Substitutions in a Minibinder Against an Anti-Sigma Factor Antagonist

The target is the anti-sigma factor antagonist from an Armatimonadota bacterium.

Target sequence: MAEAWRVSRLQIEVKYQDNIPIIAASGECDLITSRKLKETIDNLIATGHCKIIFDFTNMTYIDSSGFRTLLDAKKKTSLKGGDIVLVSPSSPVERVYKLLHLDELIVRTDEVESAVQKLETLSCS

Starting binder sequence: MTKEEEYEKVKIDLEIFLEVQEYKAKKKGKKPKFTREELEKELEEFREGKKTLEELEEGREKRRKKLQ

Backbone model:
Amino acid sequence: MAEAWRVSRLQIEVKYQDNIPIIAASGECDLITSRKLKETIDNLIATGHCKIIFDFTNMTYIDSSGFRTLLDAKKKTSLKGGDIVLVSPSSPVERVYKLLHLDELIVRTDEVESAVQKLETLSCS
Amino acid sequence: MTKEEEYEKVKIDLEIFLEVQEYKAKKKGKKPKFTREELEKELEEFREGKKTLEELEEGREKRRKKLQ
């Protein structure tokens, strides 16, 4: 019951555009709830995806634990020749993204279409 | 937040800093300014109660400025 409550603070929907998964996450991503995000990512990678879009338009809170999961996703997808893209980060997400200096490591776009275009240039192995 | 959760959060912050430092150093063709060992010692001092979260944050901000 405590785990279900923690999961409900972060909601995740997986959508697809041009066969690229889009993780649309809303709510709060912290040390506890980031487990749900990690599980979603790991499942997508295990089923063969090497390109992942994170749509954080509706994220109300994120910390270093949340961004740890994105960096781990970048490492795992990069091993297969893919990458991740952060799309439309909300103001709280943008603030932490810049504070952690992740703008040099994680590609960011304003729109999903731009992210798809960037990722489509990659050849996965 | 429990003591273990604080430690884990601080550890995650450290790992991200090291990854950013390595990326920036590689782009500039230089060696990283701070070693993992130096930063892990600071993490150990935090776990032992020799440093507060505020002291770690201050140290982290100083190191980030040196990476510019």

All structures and binding effects described here are computed rather than measured.

1. The first round applies Asp13Ile + Arg64Tyr to the starting binder, the initial reference. Binder Asp13 hydrogen-bonds to target Ser64, and binder Arg64 rests against target His101. Predicted affinity falls, and the reference stands. Tyr64 keeps the histidine contact and adds a hydrogen bond to target Glu104, but Ile13 only grazes target Ser64 and Leu100. Contacts with target Leu31 and Asp63 also disappear, which may outweigh the gains.

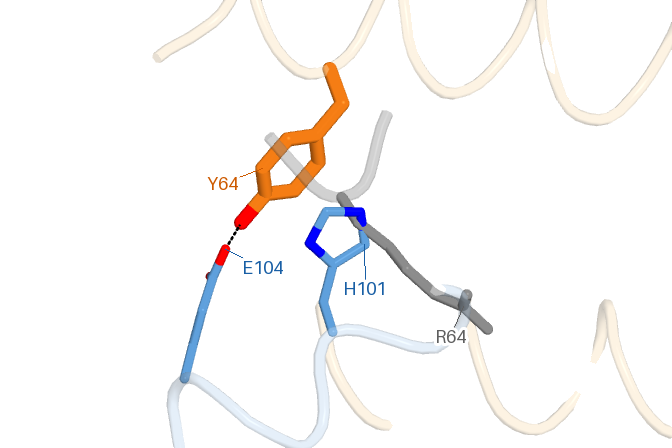
Arg64Tyr beside target His101 and Glu104, with the old binder overlaid on the new pose (old side chain gray, new orange, target residues blue). Each close-up shows one of several predicted models, with close polar atoms joined by dashes; the description keeps to bonds found in a majority of the models.

2. Asp13Met + Lys24Arg + Arg64Trp changes the same two positions along with Lys24, which lies against target Glu104. The modelled interaction gets stronger, and this design becomes the reference. Met13 sits against target Ser64 and Leu100, and Arg24 adds a salt bridge to target Glu104. Trp64 contacts target His101 and Glu104 and hydrogen-bonds to the histidine. Broader packing and the new charge pair plausibly help, although this round cannot separate their contributions.

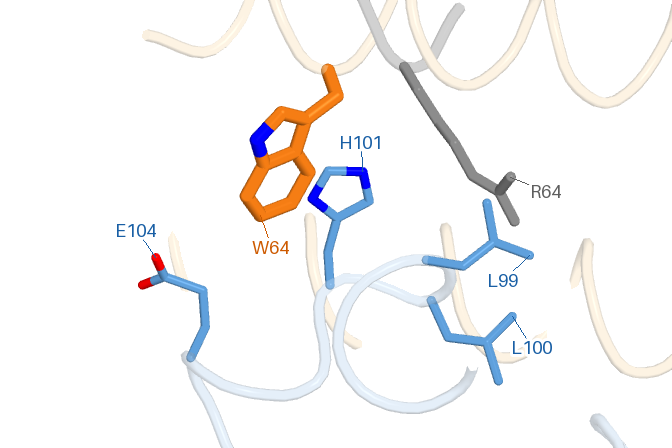
Arg64Trp with target Leu99, Leu100, His101 and Glu104.

3. Met13His replaces the methionine that touches target Ser64 and Leu100. The predicted effect is negative, so methionine stays. His13 reaches only the serine, and binder Lys9 loses its backbone hydrogen bond to that residue. A flexible, nonpolar chain probably fits here better than a rigid, polar ring.

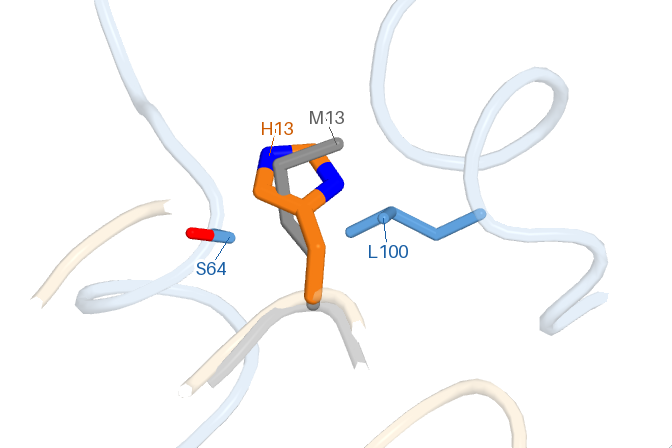
Met13His with target Ser64 and Leu100.

4. Glu19Gln + Val20Thr + Lys27Phe alters the binder's first helix. Glu19 forms a salt bridge with target Arg68, Val20 touches target His101, Glu104 and Leu105, and Lys27 has no lasting partner. The variant is expected to be a weaker binder and is set aside. In a shifted pose, Gln19 meets target Leu71, Thr20 meets target Leu102 and Leu105, and Phe27 reaches target Lys75 and Ser78. The shift may cost more than it brings, since the start of the helix loses contacts with target Leu31 and Asp63.

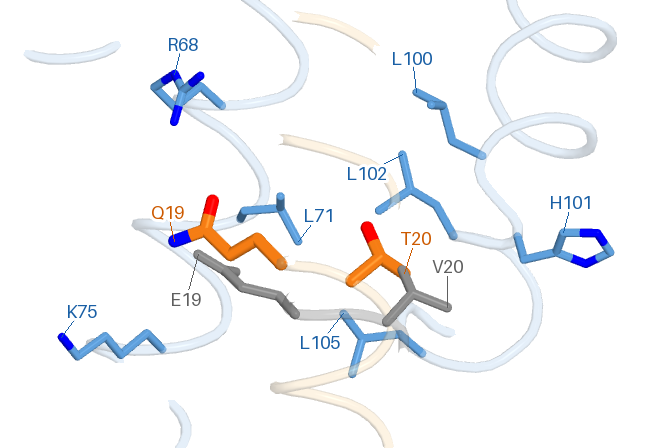
Val20Thr + Glu19Gln among target Arg68, Leu71, Lys75, His101, Leu102 and Leu105.

5. In Lys9Val + Glu57Ile, the outgoing lysine has a salt bridge to target Asp63 and a backbone hydrogen bond to target Ser64, while the glutamate makes no consistent contact. Predicted affinity rises, and both substitutions enter the reference. Val9 gives up the salt bridge but still touches the aspartate and keeps the hydrogen bond. Ile57, on the third helix, reaches target Leu99, and binder Ile16 and Phe17 gain contacts with target Phe67 and Leu100, respectively. The added nonpolar packing may more than repay the lost charge pair.

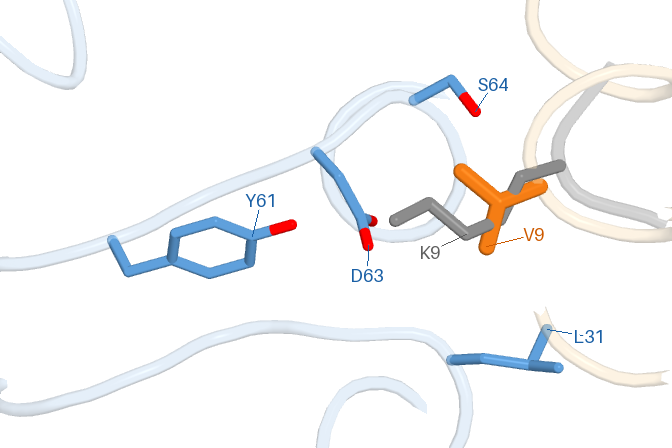
Lys9Val with target Leu31, Tyr61, Asp63 and Ser64.

6. Ile12Val + Glu61Arg shortens a side chain lying against target Ser64, Ser65 and Arg68, and reverses the charge of one that hydrogen-bonds to target His101. The modelled interaction gets much weaker, and neither is kept. Val12 no longer reaches target Ser65, Arg61 finds no stable partner, and binder Trp64 also loses its hydrogen bond to the histidine. Looser packing and the loss of these bonds could both contribute.

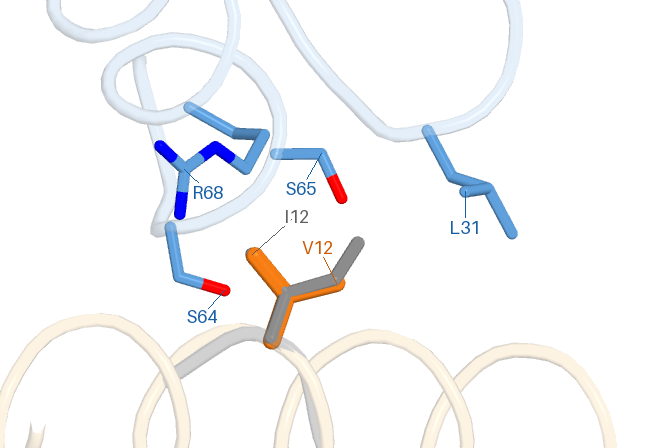
Ile12Val with target Leu31, Ser64, Ser65 and Arg68.

7. Glu8Phe + Ile16Trp + Phe17Tyr enlarges three binder residues. Glu8 touches target Leu31, Ile16 sits among target Ser64, Phe67, Leu71 and Leu100, and Phe17 meets target Leu100 and His101. Predicted affinity falls sharply, and the reference holds. The variant cannot be placed reliably on the target, so its contacts are unknown. Crowding by tryptophan at the enclosed position 16 is one possible cause.

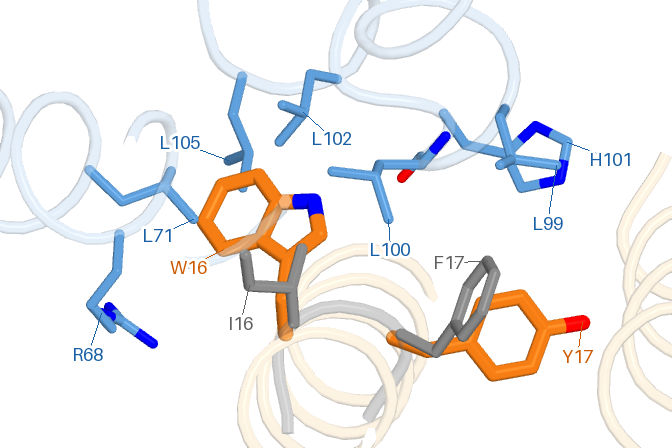
Ile16Trp + Phe17Tyr overlaid on the reference pose, near target Arg68, Leu71, Leu100, His101 and Leu105.

8. Val9Pro + Glu61Lys replaces the valine beside target Asp63 and Ser64 and the glutamate bonded to target His101. The predicted effect is negative, and the pair is dropped. Pro9 retains the backbone hydrogen bond but touches target Leu31 instead of the aspartate, while Lys61 merely brushes target Leu99. As in round 6, a positive residue at 61 forfeits the histidine bond, which may matter, and proline may also strain the helix.

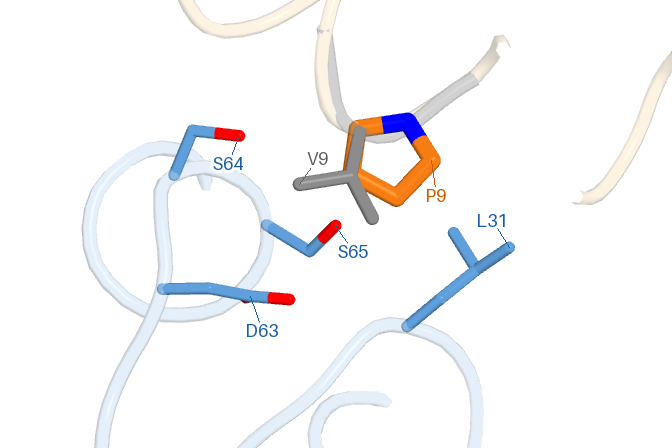
Val9Pro with target Leu31, Asp63, Ser64 and Ser65.

9. Glu55Asp shortens a third-helix residue that has no persistent contact with the target. Predicted affinity is essentially unchanged, and the reference keeps Glu55. The aspartate also lacks a partner and carries the same charge, which probably explains the neutral result.

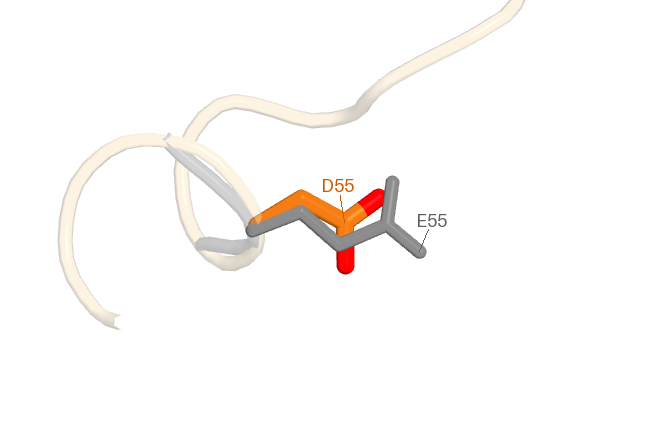
Glu55Asp, with no target residue near enough to be drawn.

10. Glu19Tyr replaces a glutamate that now forms salt bridges with target Arg68 and Lys75. The modelled interaction stays about as strong, and Glu19 is retained. Tyr19 lies against target Leu71, Lys75 and Leu105, suggesting that aromatic packing can roughly make up for charge pairing here.

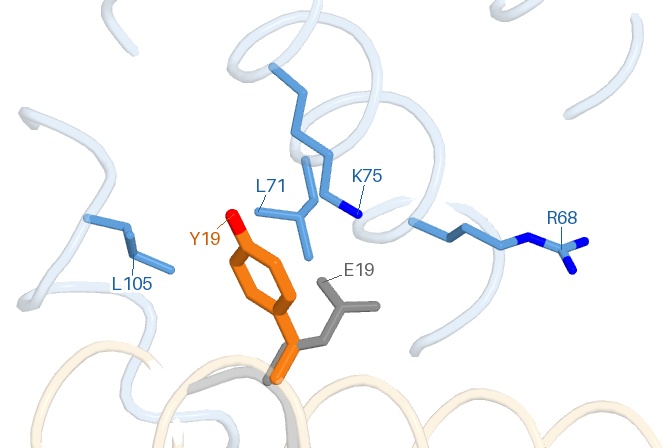
Glu19Tyr with target Arg68, Leu71, Lys75 and Leu105.

11. Arg60Met changes another third-helix residue without a regular target partner. The variant is expected to be a stronger binder and becomes the reference. Met60 only skims target Leu99 and Leu100, while binder Lys27 gains a salt bridge to target Glu104. Such light contact explains little by itself, but removing a charge from beside two leucines may be favorable.

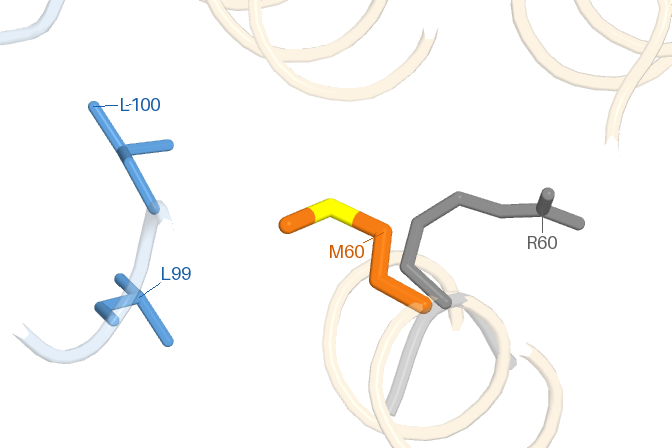
Arg60Met with target Leu99 and Leu100.

12. Of the residues changed in Val10Ala + Tyr23Thr + Phe34Tyr, only Tyr23 consistently touches the target, at Glu104 and Leu105. The predicted effect is strongly negative, and the reference is unchanged. None of the new side chains holds a target contact, and binder Phe17 and Val20 lose touch with target His101. Removing the ring at 23 is a likely cause, though the other substitutions could disturb the binder's own fold.

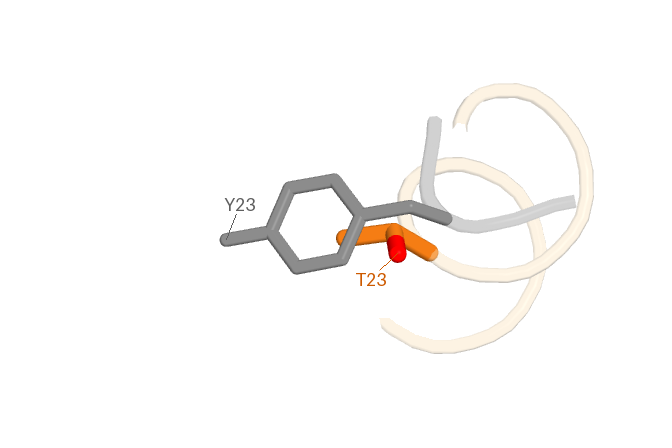
Tyr23Thr, with the old binder overlaid on the new pose and no target residue near enough to be drawn.

13. Trp64Thr removes the indole that lies against target His101 and Glu104 and hydrogen-bonds to the former. Predicted affinity falls, so tryptophan remains. Thr64 still touches and bonds to the histidine but misses the glutamate, and binder Phe17 and Glu61 lose their own histidine contacts. The large ring therefore seems to supply surface and support neighboring interactions in a way that a hydrogen bond alone does not.

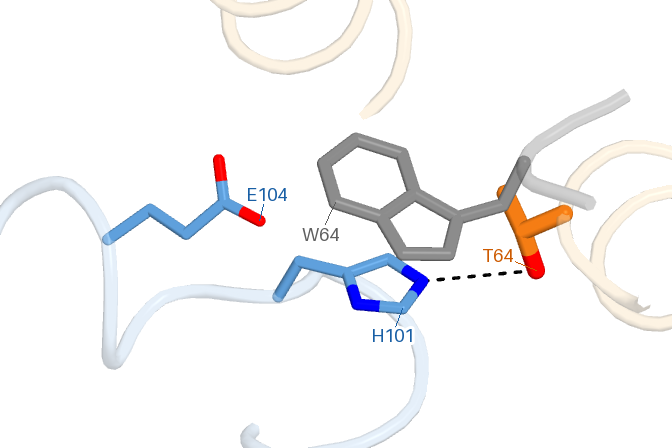
Trp64Thr with target His101 and Glu104.

14. Ile12Tyr + Val20Tyr replaces two branched side chains, the first against target Ser64, Ser65 and Arg68, the second against target His101 and Glu104. The modelled interaction gets far weaker, and the variant is discarded. No dependable binding arrangement emerges. One or both rings may be too bulky to let the helix settle against the target.

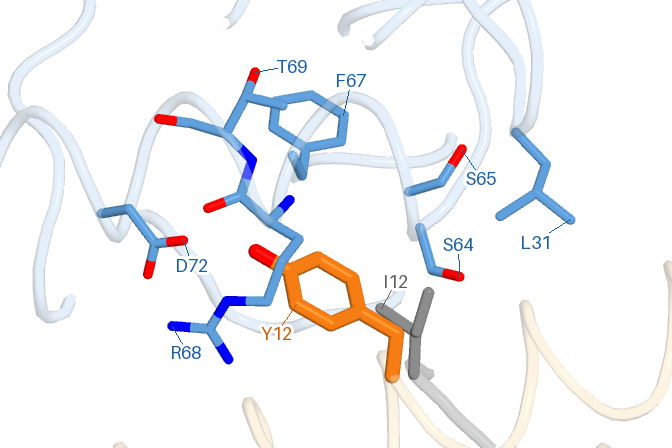
Ile12Tyr overlaid on the reference pose, near target Leu31, Ser64, Ser65, Phe67 and Arg68.

15. Glu5Leu + Glu19Lys + Lys27Phe changes three salt-bridging residues. Glu5 pairs with target Arg6 and touches target Leu31, Glu19 pairs with target Arg68 and Lys75, and Lys27 pairs with target Glu104. This design is expected to be a much weaker binder and is not adopted. Its placement is too uncertain to assign contacts. Since tyrosine is tolerated at 19, losing that position's salt bridges seems an insufficient explanation; repulsion of Lys19 by the basic target residues, or the other two changes, may be responsible.

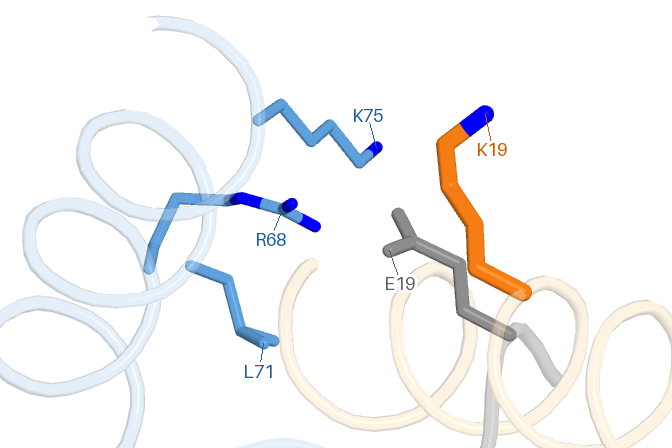
Glu19Lys overlaid on the reference pose, near target Arg68, Leu71 and Lys75.

16. Val9Lys + Met13Asp + Trp64Arg restores three starting residues. Val9 touches target Asp63, both Val9 and Met13 make backbone hydrogen bonds to target Ser64, and Trp64 engages target His101 and Glu104. Predicted affinity falls steeply, leaving the reference in place. Lys9 recovers its salt bridge and Asp13 bonds to the serine, but Arg64 has no lasting contact and binder Ile16 parts from target Phe67. The polar contacts apparently cannot replace the lost packing.

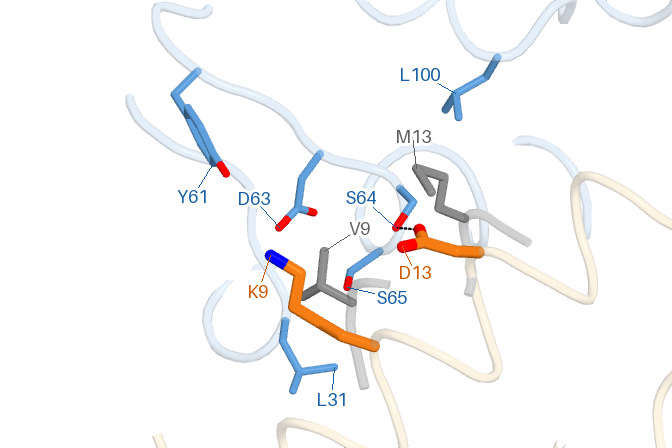
Val9Lys + Met13Asp with target Leu31, Asp63, Ser64 and Leu100.

17. In Arg24Lys + Lys41Glu + Trp64Arg, the outgoing Arg24 pairs with target Glu104, Lys41 on the second helix has no regular partner, and Trp64 meets target His101 and Glu104. The predicted effect is strongly negative, and none is kept. Lys24 trades the salt bridge for a hydrogen bond to target His101. Arg64 touches that histidine without bonding, and binder Phe17 and Glu61 lose hold of it. The resemblance to round 13 suggests that losing tryptophan accounts for part of the decline.

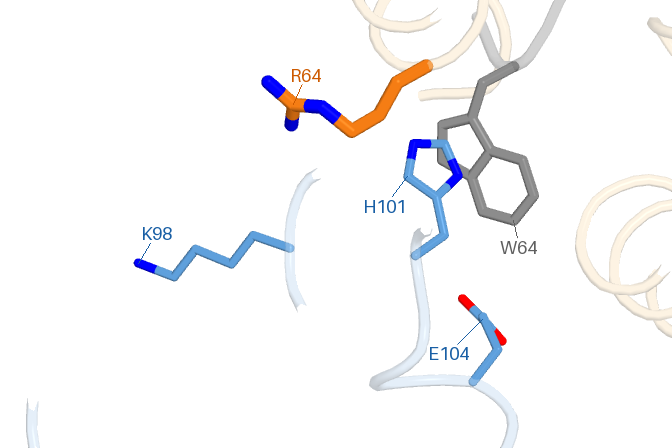
Trp64Arg with target Lys98, His101 and Glu104.

The best design overall is the reference from round 11, which carries Lys9Val + Asp13Met + Lys24Arg + Glu57Ile + Arg60Met + Arg64Trp. Its interface is modelled with confidence, and it is expected to be a far stronger binder than the starting design.

Final binder sequence: MTKEEEYEVVKIMLEIFLEVQEYRAKKKGKKPKFTREELEKELEEFREGKKTLEELIEGMEKRWKKLQ

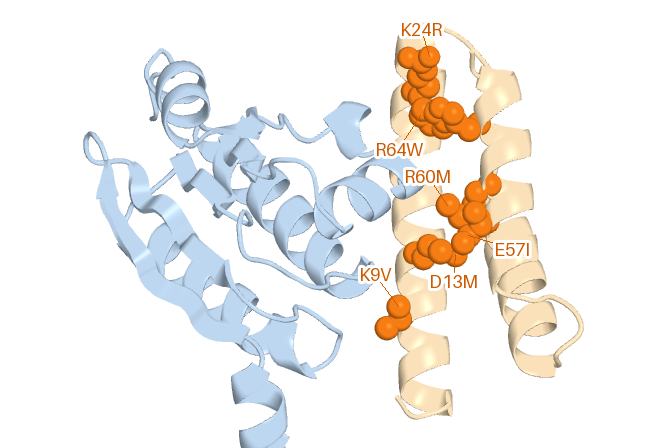
The whole final complex, with the target pale blue, the binder pale orange and the side chains that differ from the start as orange spheres.

The predictions favor a binder whose first helix presents moderately sized nonpolar side chains: Val9, Ile12 and Met13 around target Asp63 to Ser65, Ile16 against target Phe67, Leu71 and Leu100, and Val20 beside target His101. Binder Phe17 adds a ring against that histidine, and Tyr23 another against target Glu104 and Leu105. Complementary charges border this face, with binder Glu5 pairing with target Arg6, binder Arg24 and Lys27 with target Glu104, and binder Glu19 with target Arg68 and Lys75, although tyrosine serves about equally at 19.

On the third helix, they favor Trp64 and Glu61 engaging target His101, and nonpolar Ile57 and Met60 near target Leu99. Single substitutions support methionine over histidine at 13, methionine over arginine at 60, and tryptophan over threonine at 64. Less certainly, because the evidence comes from combined substitutions, the predictions argue against bulky rings at binder positions 12, 16 and 20, positive charges at 19, 61 and 64, proline at 9, and a small residue at 23.